Designing a minibinder against an N-acetyltransferase domain-containing protein

Target sequence: MEYELLIREAEPKDAAELVAFLNRVSLETDFTSLDGDGILLTSEEMEIFLNKQASSDNQITLLAFLNGKIAGIVNITADQRKRVRHIGDLFIVIGKRYWNNGLGSLLLEEAIEWAQASGILRRLQLTVQTRNQAAVHLYQKHGFVIEGSQERGAYIEEGKFIDVYLMGKLIG

Starting binder: MIKLYFKSYEEAMEFLEKKLYEKFDEKEAETLLKEYKKLHKKSEDRLADIISIISFAKEYGLLDKENIEIQ

Computed backbone of the complex, before any changes:
């Protein structure tokens, strides 16, 4: 069996597959902010989002394709206002099949390298559930530090809340 | 962009081994390869195994950012 890994910037043509991927992942885990109802964007709305990111100098979406199918995503969003456009909000989602195989590290490294090369981003930040220690260790390995925590930062089910860490990495 | 292609799992393992011996001395390369095999046993999910190989290779600086293997 042949094996191909491709990591590249998302294009508007990827929108339908990306929506399907995020909907699938939302059913696999509650470690992300995705609800069990999936992502609320249609393929058309995702296409607009990806096109908007492609025209941005401080935002990016990178996709990992394994044998032509989306296996993971890393995304950096950023404000355009002058006082805060140097801050990137980072989001990573990996298909459960590939957890603990290093795909998160590959995508995170590519995103950090892109951000450093941007000449604009000076800080990356993210929110991660405190119970997701594998993700916390992954981020710490790549230079993120815990800057704070928020009690009841995420709702999981049946009136249960969990805490989240606020993590940041200075770059540039 | 990263693009990597292997015809088989065995080809991917041969790639990792070759790159380790190219970058590290024989004793260190042998140690790292043994460490990999101990931590990442061959599994029923070859796609996941390939990711593990590539991730390990990246961690030790064995990948060029472009054109490692281009179709």
């Amino acid at each position: 069996m042949e094996y191909e890994l491709l990591i590249r910037e998302a294009e508007p043509k990827d929108a339908a597959e990306l929506v399907a991927f995020l909907n699938r992942v939302s059913l696999e885990t509650d470690f992300t902010s995705l609800d069990g109802d999936g992502i609320l964007l249609t393929s058309e709305e995702m296409e607009i989002f990806l096109n908007k990111q492609a025209s941005s100098d401080n935002q990016i979406t990178l996709l990992a394709f394994l044998n032509g199918k989306i296996a993971g995503i890393v995304n950096i969003t950023a404000d355009q206002r002058k006082r805060v456009r140097h801050i990137g909000d980072l989001f990573i989602v990996i298909g459960k099949r590939y957890w603990n195989n290093g795909l998160g590290s590959l995508l995170l490294e590519e995103a950090i390298e892109w951000a450093q090369a941007s000449g604009i981003l000076r800080r990356l930040q993210l929110t991660v559930q405190t119970r997701n220690q594998a993700a916390v260790h992954l981020y710490q390995k790549h230079g993120f530090v815990i800057e704070g925590s928020q009690e009841r930062g995420a709702y999981i089910e049946e009136g249960k809340f969990i805490d989240v860490y606020l993590m940041g990495k200075l770059i540039g | 962009m990263i693009k990597l292609y292997f015809k088989s799992y065995e080809e991917a393992m041969e790639f990792l081994e070759k790159k380790l011996y190219e970058k590290f001395d024989e004793k260190e390369a042998e140690t790292l390869l043994k460490e990999y095999k101990k931590l990442h046993k061959k599994s029923e999910d070859r796609l996941a195994d390939i990711i593990s190989i590539i991730s390990f290779a990246k961690e030790y600086g064995l990948l060029d950012k472009e054109n490692i293997e281009i179709q």

All structures and outcomes here were computed rather than measured, so every statement about binding is a prediction based on a modeled interface.

Variant 1. The starting design, which served as the first reference, received S to M at position 8 and I to L at position 51. The variant ranked far worse. In the reference, binder S8 lay in a loop and only grazed target M1 and Y3, while I51, on the binder's third helix, rested against target L5, L66, N101 and L103. The variant could not be placed reliably on the target, so there were no new contacts to show which replacement was responsible. Neither was kept.

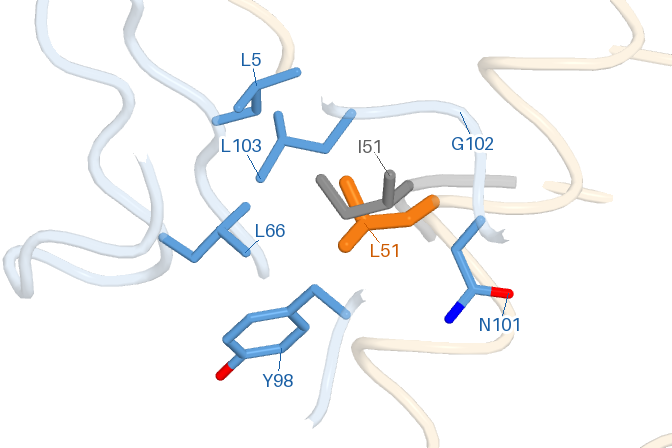
I to L at binder position 51 near target L5, L66, N101 and L103, with the old side chain in gray, the new one in orange and target residues in blue. Throughout, dashed lines are the polar contacts of just the one model drawn; the discussion ignores those that don't recur across predictions.

Variant 2. The replacements were A to L at position 48 and I to V at position 50, both on the third helix. Predicted affinity rose. Binder A48 had offered a backbone hydrogen bond to target N101, whereas L48 lay against both N101 and the helical residue Y98. Binder V50 met target Y3 just as isoleucine had. Added nonpolar contact with the Y98 ring was a plausible source of the gain, although the replacements were not tested separately. This variant became the reference.

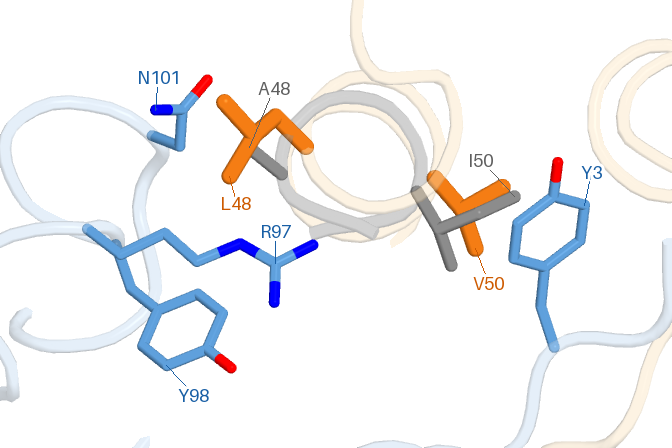
A to L at position 48 and I to V at position 50, with target Y3, R97, Y98 and N101.

Variant 3. Y to A at position 5, on the binder's first strand, was paired with K to L at position 58, on the third helix. Together they were predicted to impair binding severely. Binder Y5 had lain against target E2 and hydrogen-bonded to it, while alanine touched E4 instead. Binder L58 preserved the lysine's contact with target L106 and E109 but lost its salt bridges to E110 and E113. Leucine can imitate the hydrocarbon stem of lysine but not its charged tip, so either end of the interface may have suffered from losing a polar interaction. The reference stood.

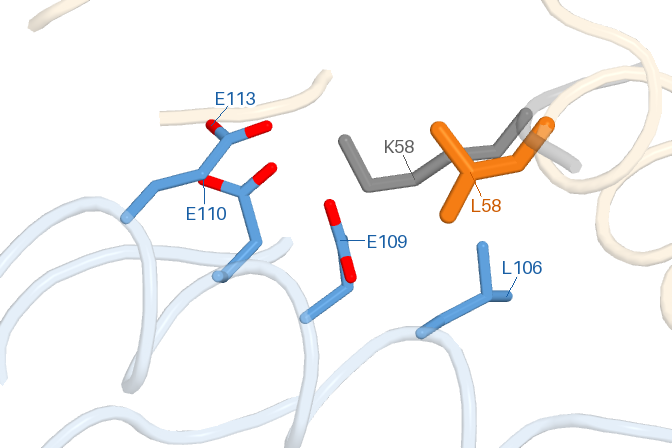
K to L at position 58, with target L106, E109, E110 and E113.

Variant 4. Two loop residues were changed, S to G at position 8 and D to S at position 45. Predicted affinity fell steeply. Binder G8, like the serine, only brushed target M1 and Y3. Binder D45 had formed a salt bridge with target R97, but the short, neutral S45 found no lasting partner. Nearby, binder L47 lost contact with target L66, and binder S52 lost its hydrogen bond to N101. The aspartate may have helped seat the helix that followed it, though glycine could also have loosened its own loop. Both replacements were discarded.

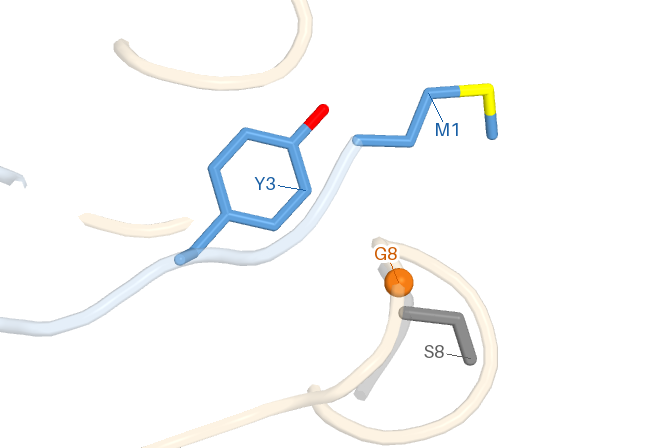
S to G at position 8, with target M1 and Y3.

Variant 5. With Y to L at position 5 and S to N at position 55, the design ranked worse. Binder L5 touched target E2 and E4 but could not make the tyrosine's hydrogen bond. On the third helix, binder N55 stayed against target G102 and L106 and added a hydrogen bond to S105. Binder M1 also moved from target L6 to I7 and L62. These exchanges did not clearly explain the decline, but they showed that a new hydrogen bond need not bring a net gain. The reference was unchanged.

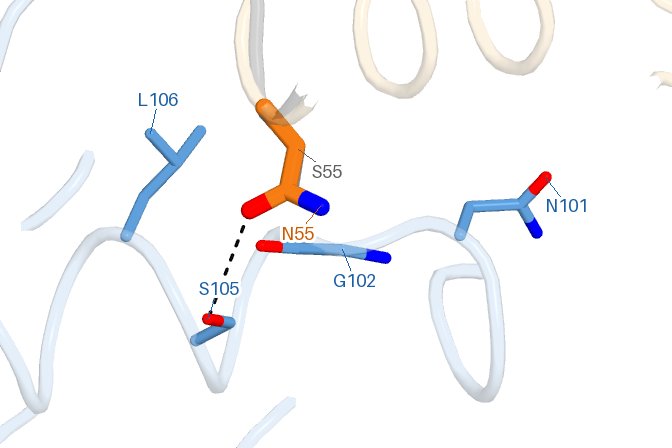
S to N at position 55, with target N101, G102, S105 and L106.

Variant 6. This variant carried L to A at position 48 and K to E at position 65. Predicted affinity fell. Binder A48 returned to its backbone hydrogen bond with target N101 and gave up Y98, which binder L47 now touched. In a binder loop, K65 had formed salt bridges with target E110 and E113, whereas E65 made no persistent contact. Both a smaller nonpolar side chain and a negative charge near an acidic patch were reasonable causes, and their effects could not be separated. Neither replacement was retained.

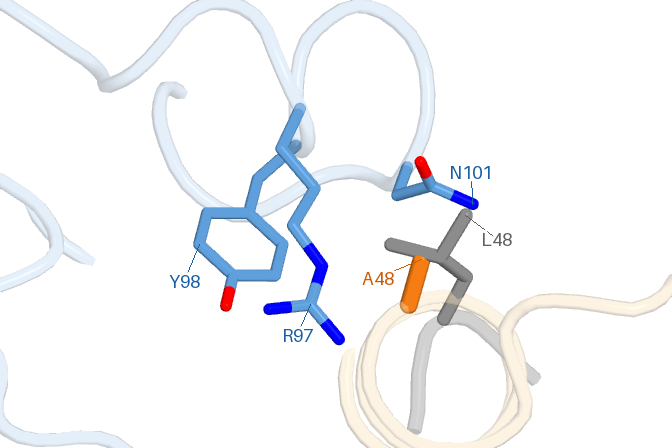
L to A at position 48, with target R97, Y98 and N101.

Variant 7. On the first strand, I to M at position 2 accompanied Y to I at position 5. The pair was predicted to improve binding. Binder M2 kept the backbone hydrogen bond to target I7 and the contacts with I7 and E110. Binder I5 lay against target E2 and E4, so the tyrosine's hydrogen bond proved dispensable. Binder K3 gained a salt bridge to target E4, while binder M1 lost contact with L6. Leucine at position 5 had touched the same residues in a variant that ranked worse. Isoleucine branches close to the backbone and favors strands, which may have helped, but the methionine could equally have contributed. This became the new reference.

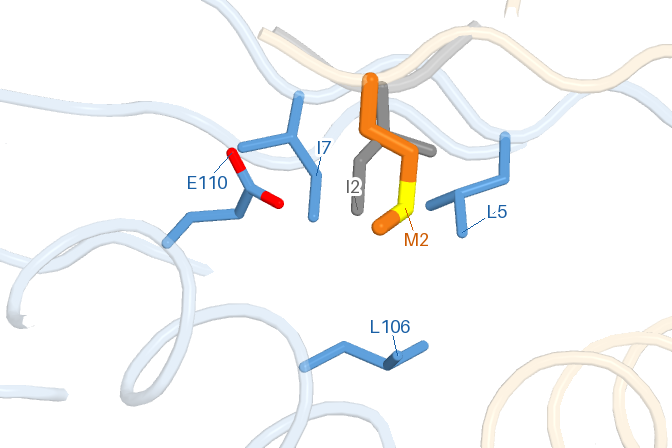
I to M at position 2, with target L5, I7, L106 and E110.

Variant 8. L to M at position 4 was combined with L to E at position 48, and the result ranked worse. Binder M4 kept the strand's backbone hydrogen bond to target L5. Binder E48 formed a salt bridge with target R97 and still touched Y98, as binder I51 now did too, but it no longer met N101. Binder S52 lost its hydrogen bond to N101, and binder M2 lost contact with E110. An exposed salt bridge often gains little because both charges must shed water, so leucine may have suited position 48 better. The reference was retained.

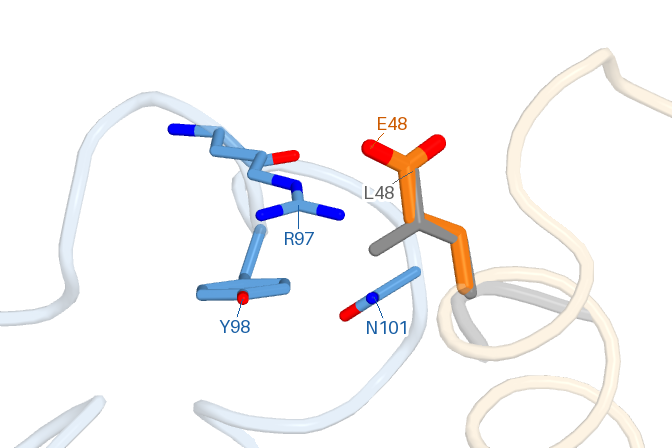
L to E at position 48, with target R97, Y98 and N101.

Variant 9. The third helix received R to Y at position 46 and K to S at position 58. Predicted affinity dropped sharply. Binder R46 had rested on target Y3, and binder K58 had reached across L106 and E109 to pair with E110 and E113. No trustworthy model of the new complex emerged. Serine has neither the length nor the charge of lysine, which made position 58 a likely cause, although a rigid ring at position 46 might also have fitted poorly. The variant was set aside.

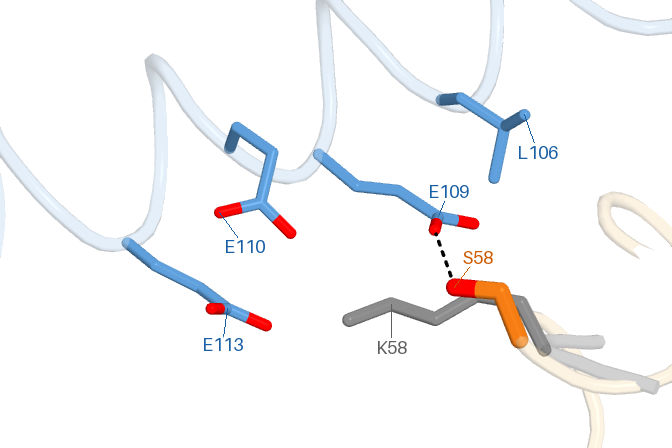
K to S at position 58, with target L106, E109, E110 and E113.

Variant 10. K to L at position 7 and Q to E at position 71, both in loop regions, were predicted to impair binding. Binder K7 had only skimmed target M1 and E2, while leucine settled against E2. The binder's last residue had no stable target contact in either form, and binder M2 lost contact with E110. The contacts offered little explanation. Both replacements did make the binder more negative, which may have been unfavorable against a site rich in glutamates. Neither was carried forward.

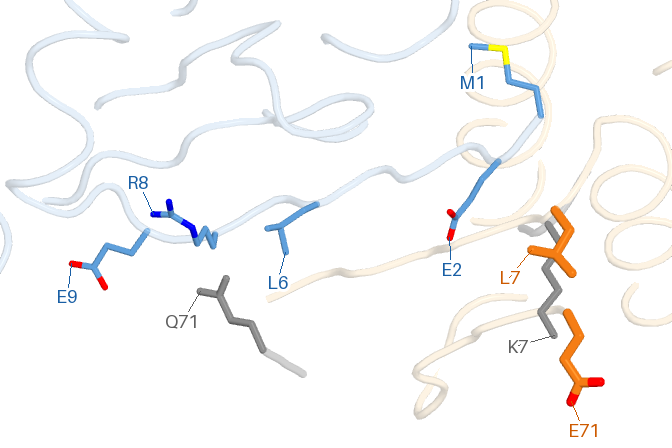
K to L at position 7 and Q to E at position 71, with target M1, E2, L6, R8 and E9.

Variant 11. Next came S to E at position 52 and I to K at position 54, on the third helix. This design ranked far below the reference. Binder S52 had hydrogen-bonded to target N101, and binder I54 had lain against target L5 and L106. The variant's placement was too uncertain for its contacts to be read. Burying a lysine between leucines would be costly, and a glutamate might have crowded N101, but both explanations remained inferences. The reference stayed in place.

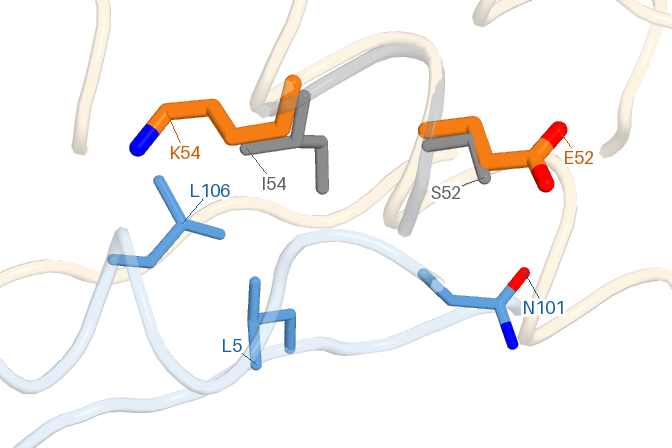
S to E at position 52 and I to K at position 54, with target L5, N101 and L106.

Variant 12. I to L at position 51 was now paired with S to A at position 55. Predicted affinity rose. Binder L51 remained against target N101 and L103 but left L66, and binder A55 sat against G102 and L106 as serine had. The hydrogen bond from binder S52 to N101 disappeared, as did the contact between binder M2 and E110. New contacts therefore did not explain the gain. Leucine and alanine both favor helices, and alanine needs no polar partner when buried, which may have mattered. The result also suggested that variant 1 had suffered from its methionine at position 8, though the rest of the binder had since changed. This variant became the reference.

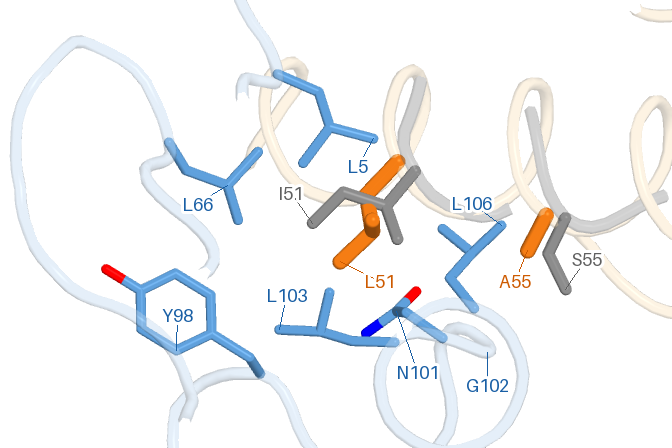
I to L at position 51 and S to A at position 55, with target L5, L66, Y98, N101, G102, L103 and L106.

Variant 13. L to V at position 4 and R to K at position 46 left predicted affinity essentially unchanged. Binder V4 preserved the backbone hydrogen bond to target L5, an interaction that required no particular side chain. Binder K46 lay against target Y3 as arginine had, presumably because both offer a long, flexible stem and a positive tip. The reference was kept.

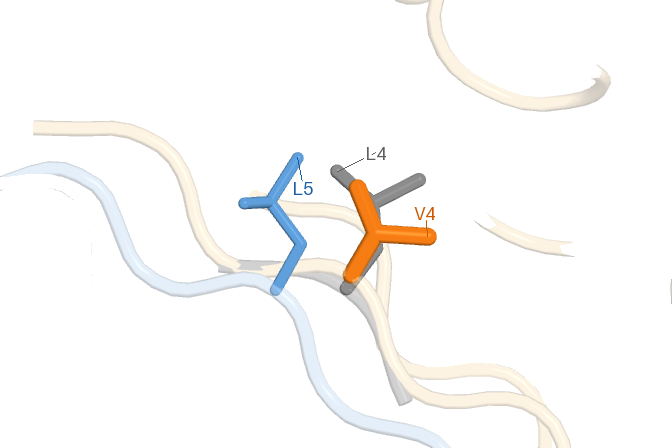
L to V at position 4, with target L5.

Variant 14. With V to H at position 50 and K to L at position 58, the design ranked much worse. Binder V50 had sat against target Y3, and K58 had supplied the salt bridges to target E110 and E113. The variant gave no dependable binding geometry. Histidine may have been too bulky or polar for its site. In addition, every variant lacking K58 had fared very poorly, which implicated the lysine even though it was never replaced alone. Both replacements were dropped.

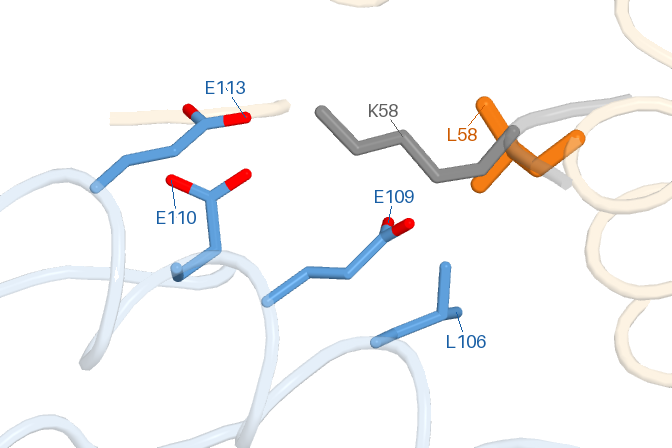
K to L at position 58, with target L106, E109, E110 and E113.

Variant 15. The replacements L to Q at position 51 and A to F at position 55 were predicted to impair binding greatly. Binder Q51 hydrogen-bonded to target Y3 and the backbone of N101 but lost the leucine's contact with L103. Binder F55 lay against target N101 and G102 and no longer met L106. Binder K58 exchanged its salt bridges with E110 and E113 for a pairing with E109, and target Y3 lost binder R46 while gaining binder F6. This rearrangement suggested that the large ring, the polar amide or both had shifted the helix off its nonpolar seat. The reference was unchanged.

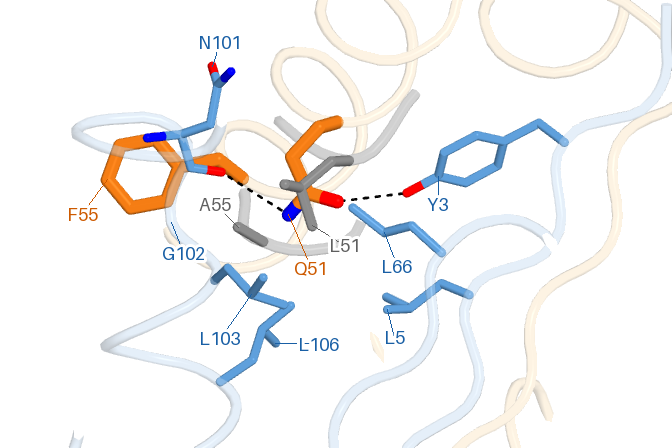
L to Q at position 51 and A to F at position 55, with target Y3, L5, L66, N101, G102, L103 and L106.

Variant 16. The third helix received L to M at position 47 and I to L at position 54. Predicted affinity fell a long way. Binder M47 kept contact with target Y3 and L66 but lost N67, and binder L54 touched target L5 as isoleucine had. Binder M2 regained contact with E110, and binder S52 recovered its hydrogen bond to N101. Such modest changes did not account for so large a decline, although exact side-chain shape may have mattered at one or both positions. Neither replacement was kept.

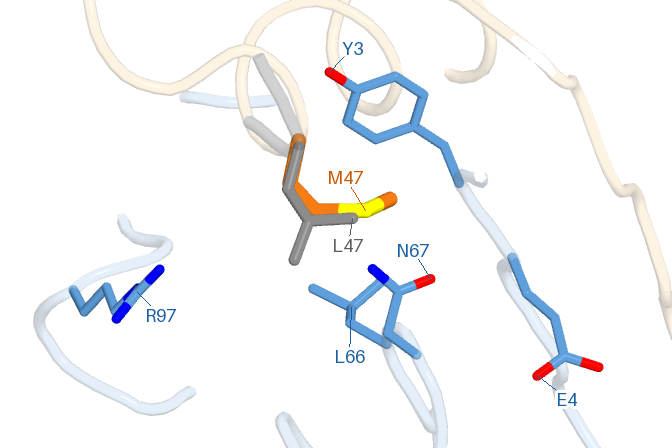
L to M at position 47, with target Y3, E4, L66, N67 and R97.

The best design overall was variant 12, which ranked far better than the start and had a confidently predicted interface. It carried I to M at position 2, Y to I at position 5, A to L at position 48, I to V at position 50, I to L at position 51 and S to A at position 55.

Final binder: MMKLIFKSYEEAMEFLEKKLYEKFDEKEAETLLKEYKKLHKKSEDRLLDVLSIIAFAKEYGLLDKENIEIQ

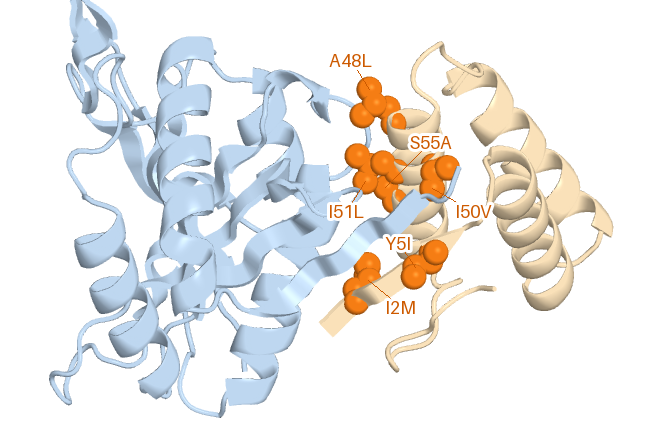
The final complex, with the target in pale blue, the binder in pale orange and the side chains that differ from the start as orange spheres.

The predictions favored a binder that combined an edge strand with a closely fitted helix, though the paired replacements left each individual preference an inference. Binder positions 2, 4 and 6 made backbone hydrogen bonds to target I7, L5 and Y3, respectively. The best strand had methionine at position 2 and isoleucine at position 5, and it tolerated leucine or valine at position 4.

On the helix, the predictions favored nonpolar side chains of particular shapes: L47 against target Y3, L66 and N67, L48 against Y98, V50 against Y3, L51 against N101 and L103, and I54 against L5. A small alanine at position 55 suited target G102 and L106, and either arginine or lysine served at position 46. Around this core, the favored design matched charges, pairing binder K58 with target E110 and E113, binder D45 with R97, binder K3 with E4 and binder E59 with K141.

The predictions argued against removing the charge at position 45 or 58, reversing it at 65, placing polar or charged side chains at 48, 50, 51 or 54, and adding bulk at 55. They also counseled caution with S8, L47 and I54, and gave no support to trading nonpolar fit for extra hydrogen bonds or salt bridges.